User: The target is a DUF370 domain-containing protein from Acidaminococcaceae.

Target sequence: MYVHLGGGCLIRAAEIIGIFSVKDNKDFYKGLKNKDGKFYEAEDLSEGGVIDSIVLSQEKIYLSAVSASTLQKRINQKLIYHNGGNNG

Starting nanobody, numbered sequentially along the chain: QVQLQESGGGLVQPGGSLRLSCAASGFNLSDYAMYWVRQAPEKGLEWVSTILPGDGKTYYKESVKGRFTVSRDNAKNTLYLQMNSLKPEDAAQYYCATIGRKSLLPPLAYRGQGTQVTVSS

Predicted structure:
Amino acid sequence: MYVHLGGGCLIRAAEIIGIFSVKDNKDFYKGLKNKDGKFYEAEDLSEGGVIDSIVLSQEKIYLSAVSASTLQKRINQKLIYHNGGNNG
Amino acid sequence: QVQLQESGGGLVQPGGSLRLSCAASGFNLSDYAMYWVRQAPEKGLEWVSTILPGDGKTYYKESVKGRFTVSRDNAKNTLYLQMNSLKPEDAAQYYCATIGRKSLLPPLAYRGQGTQVTVSS
Repeated sequence: MYVHLGGGCLIRAAEIIGIFSVKDNKDFYKGLKNKDGKFYEAEDLSEGGVIDSIVLSQEKIYLSAVSASTLQKRINQKLIYHNGGNNG
Repeated sequence: QVQLQESGGGLVQPGGSLRLSCAASGFNLSDYAMYWVRQAPEKGLEWVSTILPGDGKTYYKESVKGRFTVSRDNAKNTLYLQMNSLKPEDAAQYYCATIGRKSLLPPLAYRGQGTQVTVSS
């Protein structure tokens, strides 16, 4: 099961630990910057756009221009189709 | 093998305190940013706190600032979350997590099993 994070990035849904909006998690976002103000342990997928969400995965943090609610919807739709494969 | 194991949760009264532990094995947690996250049944996953590698700069969700303190004991390879002045809104399953260098860490348990914090009304 793969989820598109924007910026051409596709990751397995099972590797996602959590999805956080930057608006509601400003100090989390601040803690992703190194001493020079650049992102130290996060991959910026926004391609110069506005970063709307932080995706915590098993292997790295992604910064996405896609909103946290949109990413969560993408995950829920894939998990529903995969896990809830109704007997229809 | 890389593992994270949370412990120290329990039932407390409002205003009470708990200290959560996160024992790490298979990697040296002082080399990585460590995170506390939590999940309540009717809420999505919430970030709670970060501690950075090296000199250990810390960051907190606004609603827990001044009440929670993240720390680590490098000799025991263990992350802690001291939670004071607990409120009903803090009740959740708490997880520690880390992000490693892709090539050097196998897929981590993205969080351990978690530890439950319950605040009685």

Expert: All structures and outcomes here are computed predictions, not measurements, and real binding may differ.

User: What is the predicted binding consequence of changing the binder's isoleucine 99 to glutamate?

Expert: Decline. Ile99, in CDR3, rests against the target's Leu56, Lys60 and Ile61, and with glutamate the binder can no longer be placed reliably. A charge is probably costly to bury in that largely hydrophobic patch. The starting design remains the current lead.

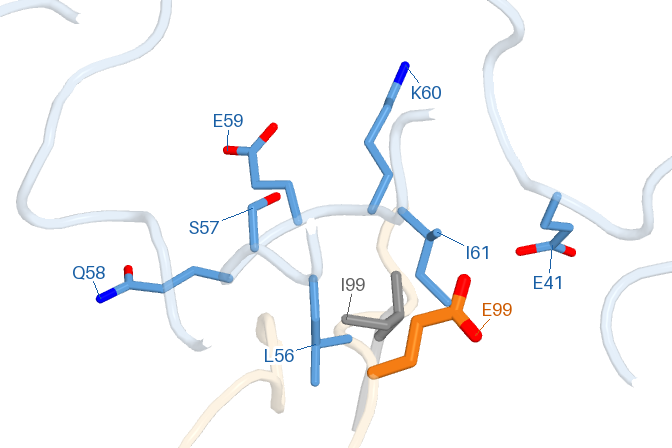
Isoleucine 99 to glutamate, with the old side chain gray, the new one orange, and target residues including Leu56, Lys60 and Ile61 blue. In every panel, a dashed line is a polar contact in that particular model; some don't hold up in repeat predictions, and the text doesn't count them.

User: Would you expect lysine 102 to tyrosine to loosen the binder's hold?

Expert: No, the predicted hold is about the same. Neither side chain at this CDR3 position keeps in touch with the target. Elsewhere, binder Tyr59 gains contact with target Asp27, while binder Tyr110 leaves target Ile17. The substitution is not kept.

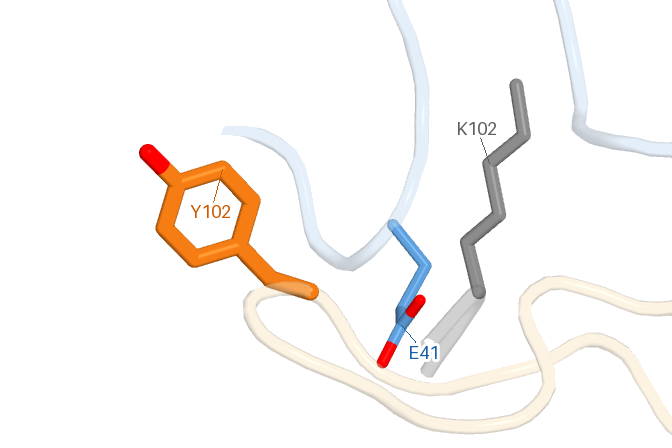
Lysine 102 to tyrosine near target Glu41, with the old binder overlaid on the new pose.

User: I only have budget for mutants that improve binding. Does tyrosine 59 to phenylalanine with isoleucine 99 to aspartate qualify?

Expert: It doesn't; predicted binding falls sharply. In the current lead, CDR2's Tyr59 lies against target Lys30 and Gly31, and Ile99 against the patch around target Leu56. The mutant has no dependable binding arrangement. The glutamate result makes aspartate a suspect, but the two substitutions cannot be separated.

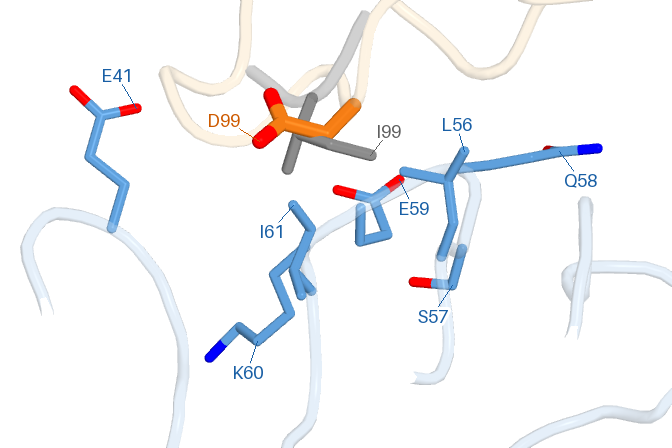
Isoleucine 99 to aspartate, with target Glu41 and Leu56 through Ile61.

User: Give me a verdict on the predicted effect of proline 107 to threonine on binding.

Expert: None. Pro107 in CDR3 touches target Gln58, whereas threonine finds no lasting partner, and binder Tyr59 picks up target Asp27. The proline's contact appears dispensable, but the current lead stays.

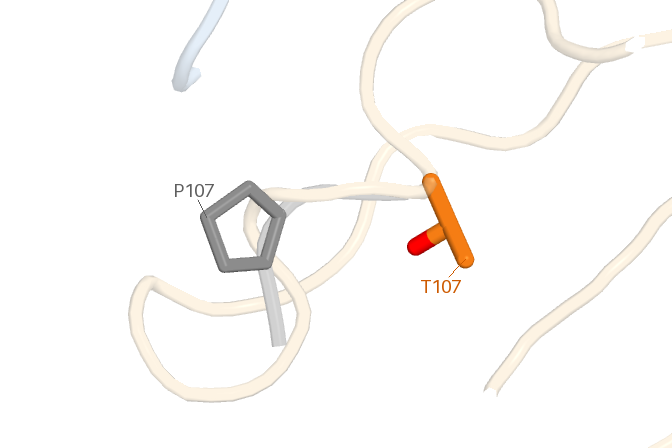
Proline 107 to threonine, with the old binder overlaid on the new pose and no target residue close enough to show.

User: Should alanine 33 to valine weaken the grip?

Expert: No, the modelled grip is essentially unchanged. Ala33 in CDR1 only grazes target Glu41, and valine makes no consistent contact, so its extra bulk seems to go unused. Alanine stays.

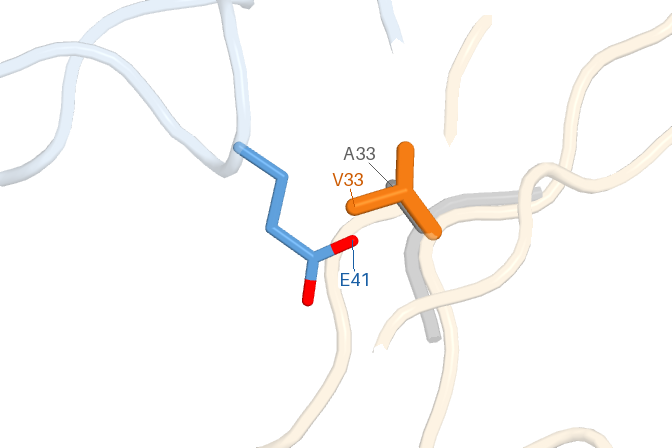
Alanine 33 to valine, with target Glu41.

User: Does leucine 52 to asparagine earn a place in my budget?

Expert: It does; predicted binding goes up. Leu52 in CDR2 merely brushes target Gly31, in a helix. Asparagine hydrogen-bonds to that glycine's backbone and settles against target Tyr40, so a small polar amide seems to suit this spot better than a hydrocarbon. Target Asp27 also gains contact with binder Tyr59 and is no longer near the like charge of binder Glu62. This mutant becomes the current lead.

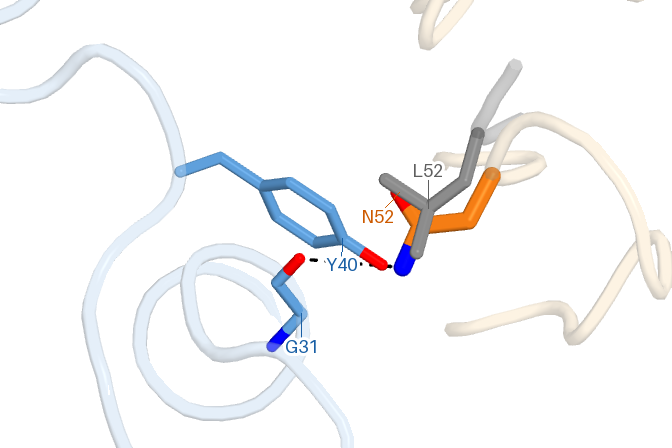
Leucine 52 to asparagine, with target Gly31 and Tyr40.

User: What binding change is expected from tyrosine 35 to leucine?

Expert: None. Both side chains at this CDR1 position meet target Phe28. The binder shifts, bringing its Pro53 against target Tyr40 and its Glu62 back near target Asp27, while its Ile99 loses target Leu56 and Lys60. Gains and losses may cancel, and tyrosine stays.

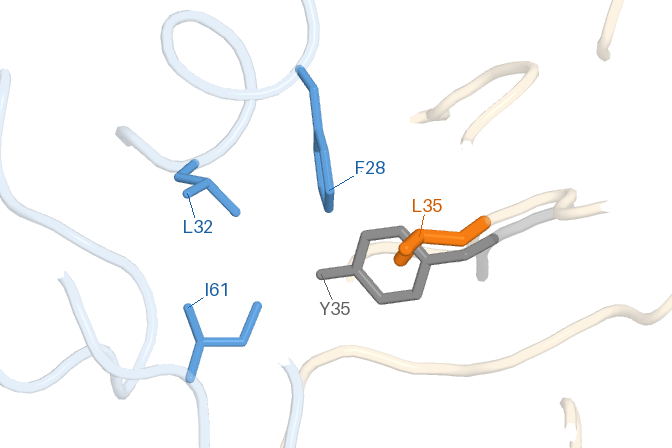
Tyrosine 35 to leucine, with target Phe28, Leu32 and Ile61.

User: Would alanine 33 to proline loosen the hold?

Expert: No, the computed hold is much the same. Ala33 has no stable partner in the current lead. Proline reaches target Tyr40, as does binder Pro53, but the added contact brings no evident benefit and the substitution is dropped.

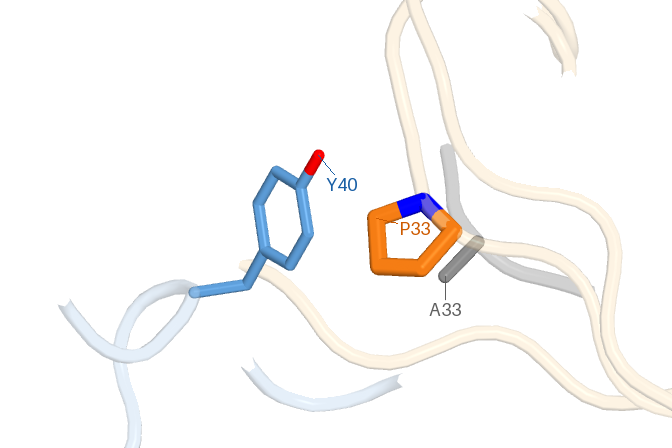
Alanine 33 to proline, with target Tyr40.

User: Does tyrosine 59 to tryptophan qualify for the budget?

Expert: It doesn't; predicted binding goes down. Binder Tyr59 spans Asp27, Lys30 and Gly31 on the target helix. Tryptophan keeps the last two but loses Asp27, suggesting that the larger ring fits this surface less well.

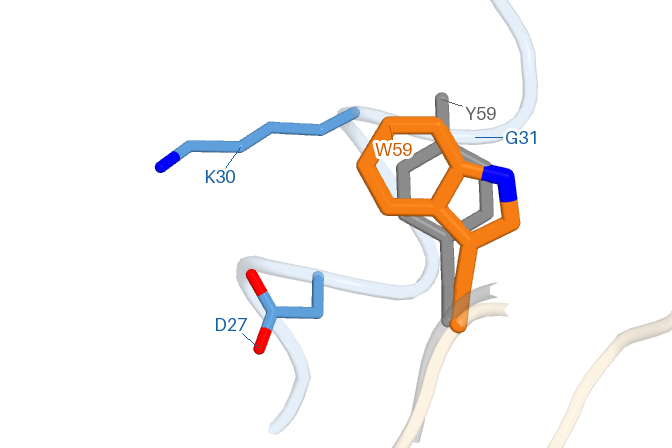
Tyrosine 59 to tryptophan, with target Asp27, Lys30 and Gly31.

User: Sum up the modelled binding effect of lysine 102 to glycine.

Expert: None. Glycine, like lysine, does not engage the target, although target Tyr40 gains a hydrogen bond from binder Asn52 and contact with binder Pro53. Since tyrosine is also neutral here, this side chain seems to matter little. The current lead stands.

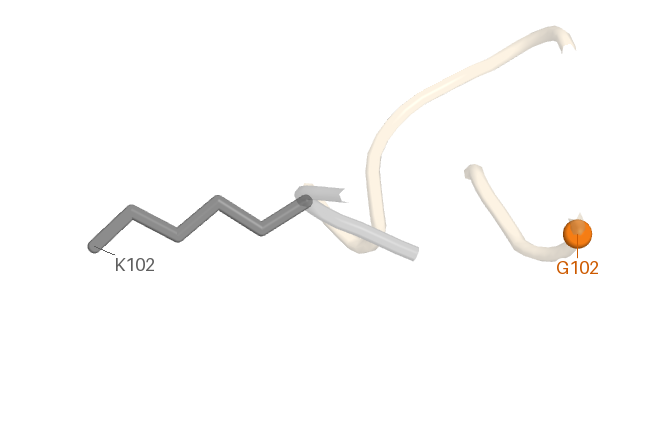
Lysine 102 to glycine, with the old binder overlaid on the new pose and no target residue within drawing range.

User: Would you expect alanine 33 to glutamate to loosen the hold?

Expert: Yes, it is predicted to loosen. Where alanine has no regular contact, glutamate just skims target Tyr40, and binder Asn52 loses its hydrogen bond to target Gly31. That loss, perhaps together with placing an acid near target Glu41, could explain the decline.

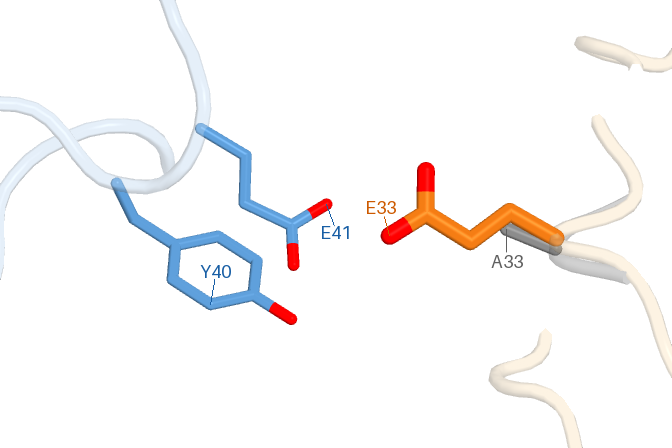
Alanine 33 to glutamate near target Tyr40 and Glu41, with the old binder overlaid on the new pose.

User: Is asparagine 52 to tryptophan worth paying for?

Expert: It isn't; computed binding drops. Tryptophan lies against target Tyr40 and Glu41 but gives up asparagine's bond to the Gly31 backbone. The binder's framework gains contacts with target Gly18, Phe20 and Asn25, while its Leu45 loses target Ile17 and its Tyr59 loses target Asp27 and Lys30. The bulky ring probably disturbs the fit of CDR2 along the helix.

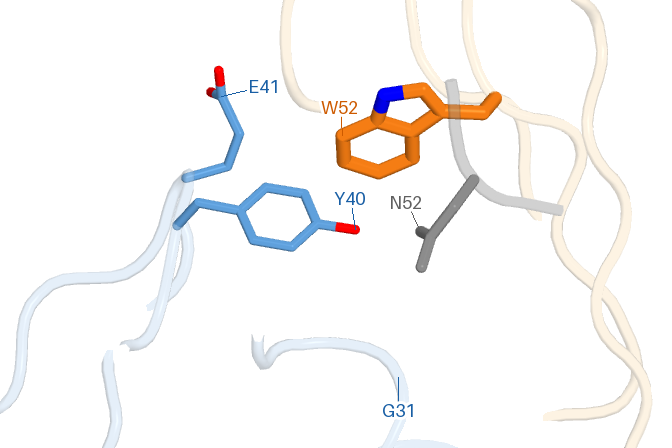
Asparagine 52 to tryptophan, with target Gly31, Tyr40 and Glu41.

User: What is the binding prediction for isoleucine 99 to arginine?

Expert: Decline. Arginine retains target Lys60 and Ile61 and forms a salt bridge with target Glu41, but loses Leu56. With glutamate also unfavorable at this position, hydrophobic packing appears to be worth more than a charge of either sign.

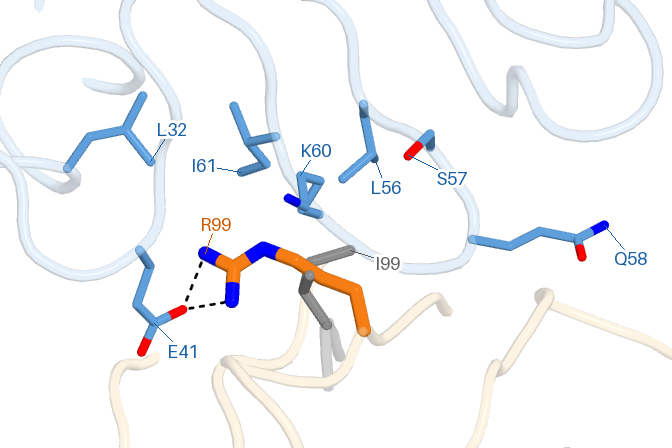
Isoleucine 99 to arginine, with target residues including Glu41, Leu56, Lys60 and Ile61.

User: Should tyrosine 35 to phenylalanine weaken the grip?

Expert: Yes, the modelled grip weakens. The ring keeps target Phe28 and adds Leu32, but binder Leu45 leaves target Ile17, and binder Glu62 approaches the like-charged target Asp27. Leucine also lacks the hydroxyl and is tolerated, so losing that group is not a sufficient explanation, and the cause is unclear.

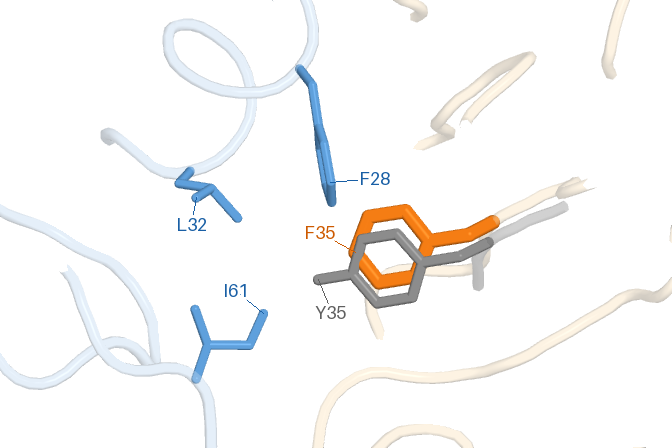
Tyrosine 35 to phenylalanine, with target Phe28, Leu32 and Ile61.

User: If I fund only improvements, does alanine 109 to leucine qualify?

Expert: It qualifies; expected binding rises. Ala109 in CDR3 makes no sustained contact, whereas leucine reaches Gln58 in a target loop, and binder Pro53 meets target Tyr40. The longer side chain plausibly covers surface that alanine leaves open. Leu109 joins Asn52 in the current lead.

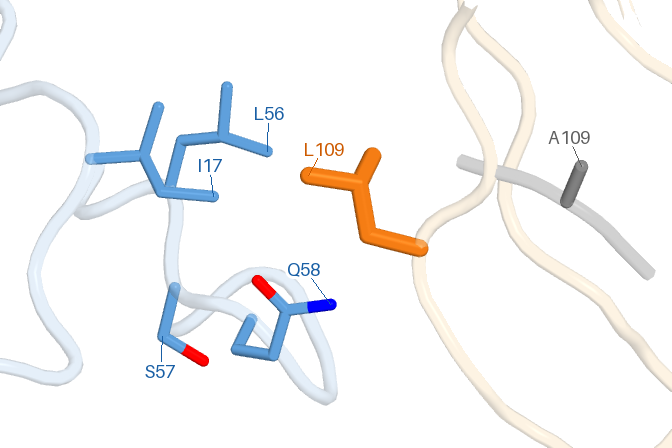
Alanine 109 to leucine near target Ile17, Leu56, Ser57 and Gln58, with the old binder overlaid on the new pose.

User: Describe the predicted binding consequence of tyrosine 59 to leucine.

Expert: Decline, and a large one. Tyrosine covers target Asp27, Lys30 and Gly31, while leucine scarcely reaches Gly31. The binder shifts and makes new contacts with target Phe20, Asn25 and Leu56, but its Asn52 loses the Gly31 hydrogen bond, and its Leu45 and Pro53 part from target Ile17 and Tyr40, respectively. Tyrosine's flat ring probably helps set the whole binder's position.

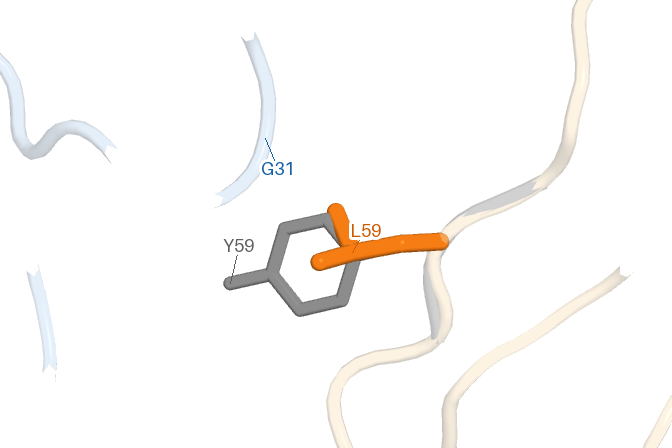
Tyrosine 59 to leucine near target Gly31, with the old binder overlaid on the new pose.

User: Would leucine 108 to arginine loosen the hold?

Expert: No, it is predicted to tighten it. Leu108 in CDR3 grazes target Gln58, and arginine lightly touches both Gln58 and Glu59. A positive charge near that glutamate may help, though such faint contacts don't fully explain the gain. Arg108 is carried into the current lead.

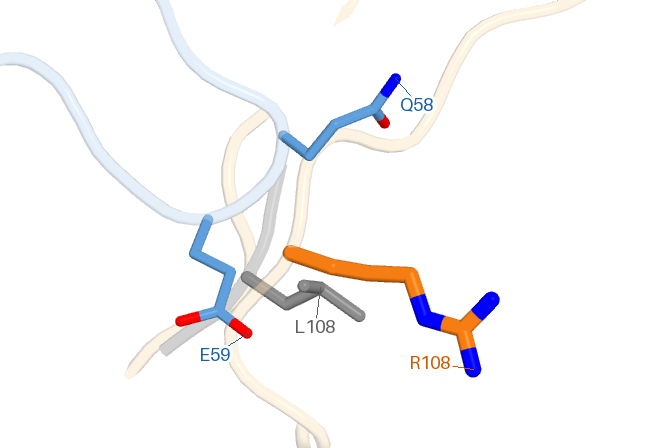
Leucine 108 to arginine, with target Gln58 and Glu59.

User: Does proline 53 to glutamate with isoleucine 99 to valine make the budget?

Expert: It doesn't; modelled binding goes down. In CDR2, Pro53's contact with target Tyr40 gives way to a negative charge beside target Glu41. Binder Ile99 touches target Lys60 and Ile61 in the current lead, and the shorter valine keeps only Ile61. Repulsion, reduced packing or both could be responsible.

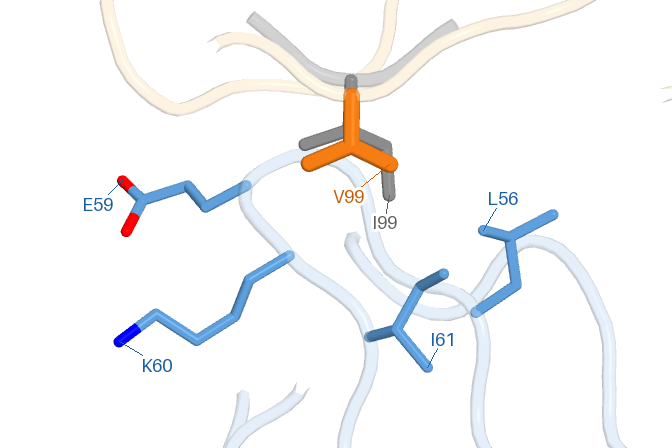
Isoleucine 99 to valine, with target Leu56, Glu59, Lys60 and Ile61.

User: What is expected for binding from alanine 33 to asparagine with leucine 109 to phenylalanine?

Expert: Improvement. Binder Ala33 only brushes target Tyr40 and Glu41, whereas asparagine sits against Tyr40 and hydrogen-bonds to the target's Gly31 backbone. In the current lead, Leu109 touches target Ile17 and Gln58, with a backbone-to-backbone hydrogen bond to the latter. Phenylalanine preserves all this and adds target Leu56. Binder Tyr35, Asn52 and Ile99 also gain contact with target Leu32, Tyr40 and Glu41, respectively. Either substitution could drive the gain, and both are kept.

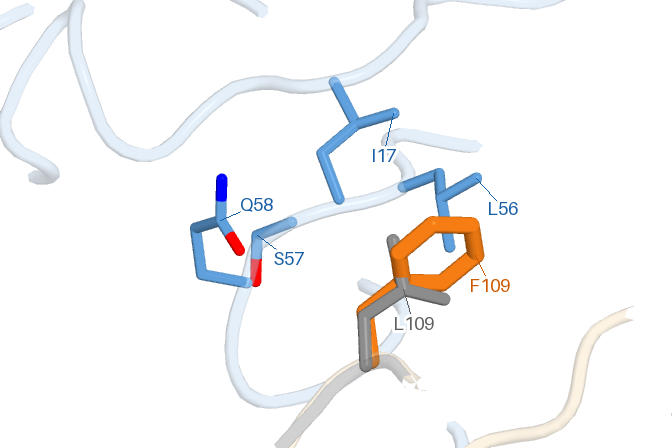
Leucine 109 to phenylalanine, with target Ile17, Leu56, Ser57 and Gln58.

User: Which design comes out best overall?

Expert: That last mutant, which is predicted to bind far better than the start. It carries alanine 33 to asparagine, leucine 52 to asparagine, leucine 108 to arginine and alanine 109 to phenylalanine.

Final sequence: QVQLQESGGGLVQPGGSLRLSCAASGFNLSDYNMYWVRQAPEKGLEWVSTINPGDGKTYYKESVKGRFTVSRDNAKNTLYLQMNSLKPEDAAQYYCATIGRKSLLPPRFYRGQGTQVTVSS

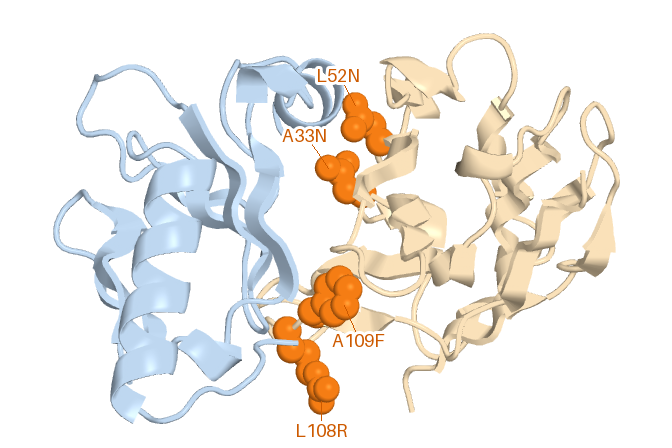
The whole final complex, with the target pale blue, the binder pale orange and side chains that differ from the start as orange spheres.

User: What does this target want from a binder?

Expert: Along the target helix, the predictions favor aromatic packing and small hydrogen-bonding side chains. Binder Tyr59 covers target Asp27, Lys30 and Gly31, while binder Trp47 and Tyr35 meet target Phe28. Asparagines at binder positions 52 and 33 bond to the target's Gly31 backbone and rest against its Tyr40, although only Asn52 shows its benefit alone. Salt bridges from binder Lys65 to target Asp27 and binder Asp55 to target Lys35 flank this region, but no mutant probes them.

Around the target's Ile17, Leu56 and Ile61, the predictions favor hydrophobic CDR3 side chains: isoleucine at 99 and a large residue such as leucine or phenylalanine at 109. Arginine is preferred to leucine at 108, near target Glu59, while binder positions 102 and 107 appear tolerant.

They argue against a charge at binder position 99, glutamate at 33 and possibly 53, tryptophan at 52, phenylalanine at 35, and replacing Tyr59 with tryptophan or, especially, leucine.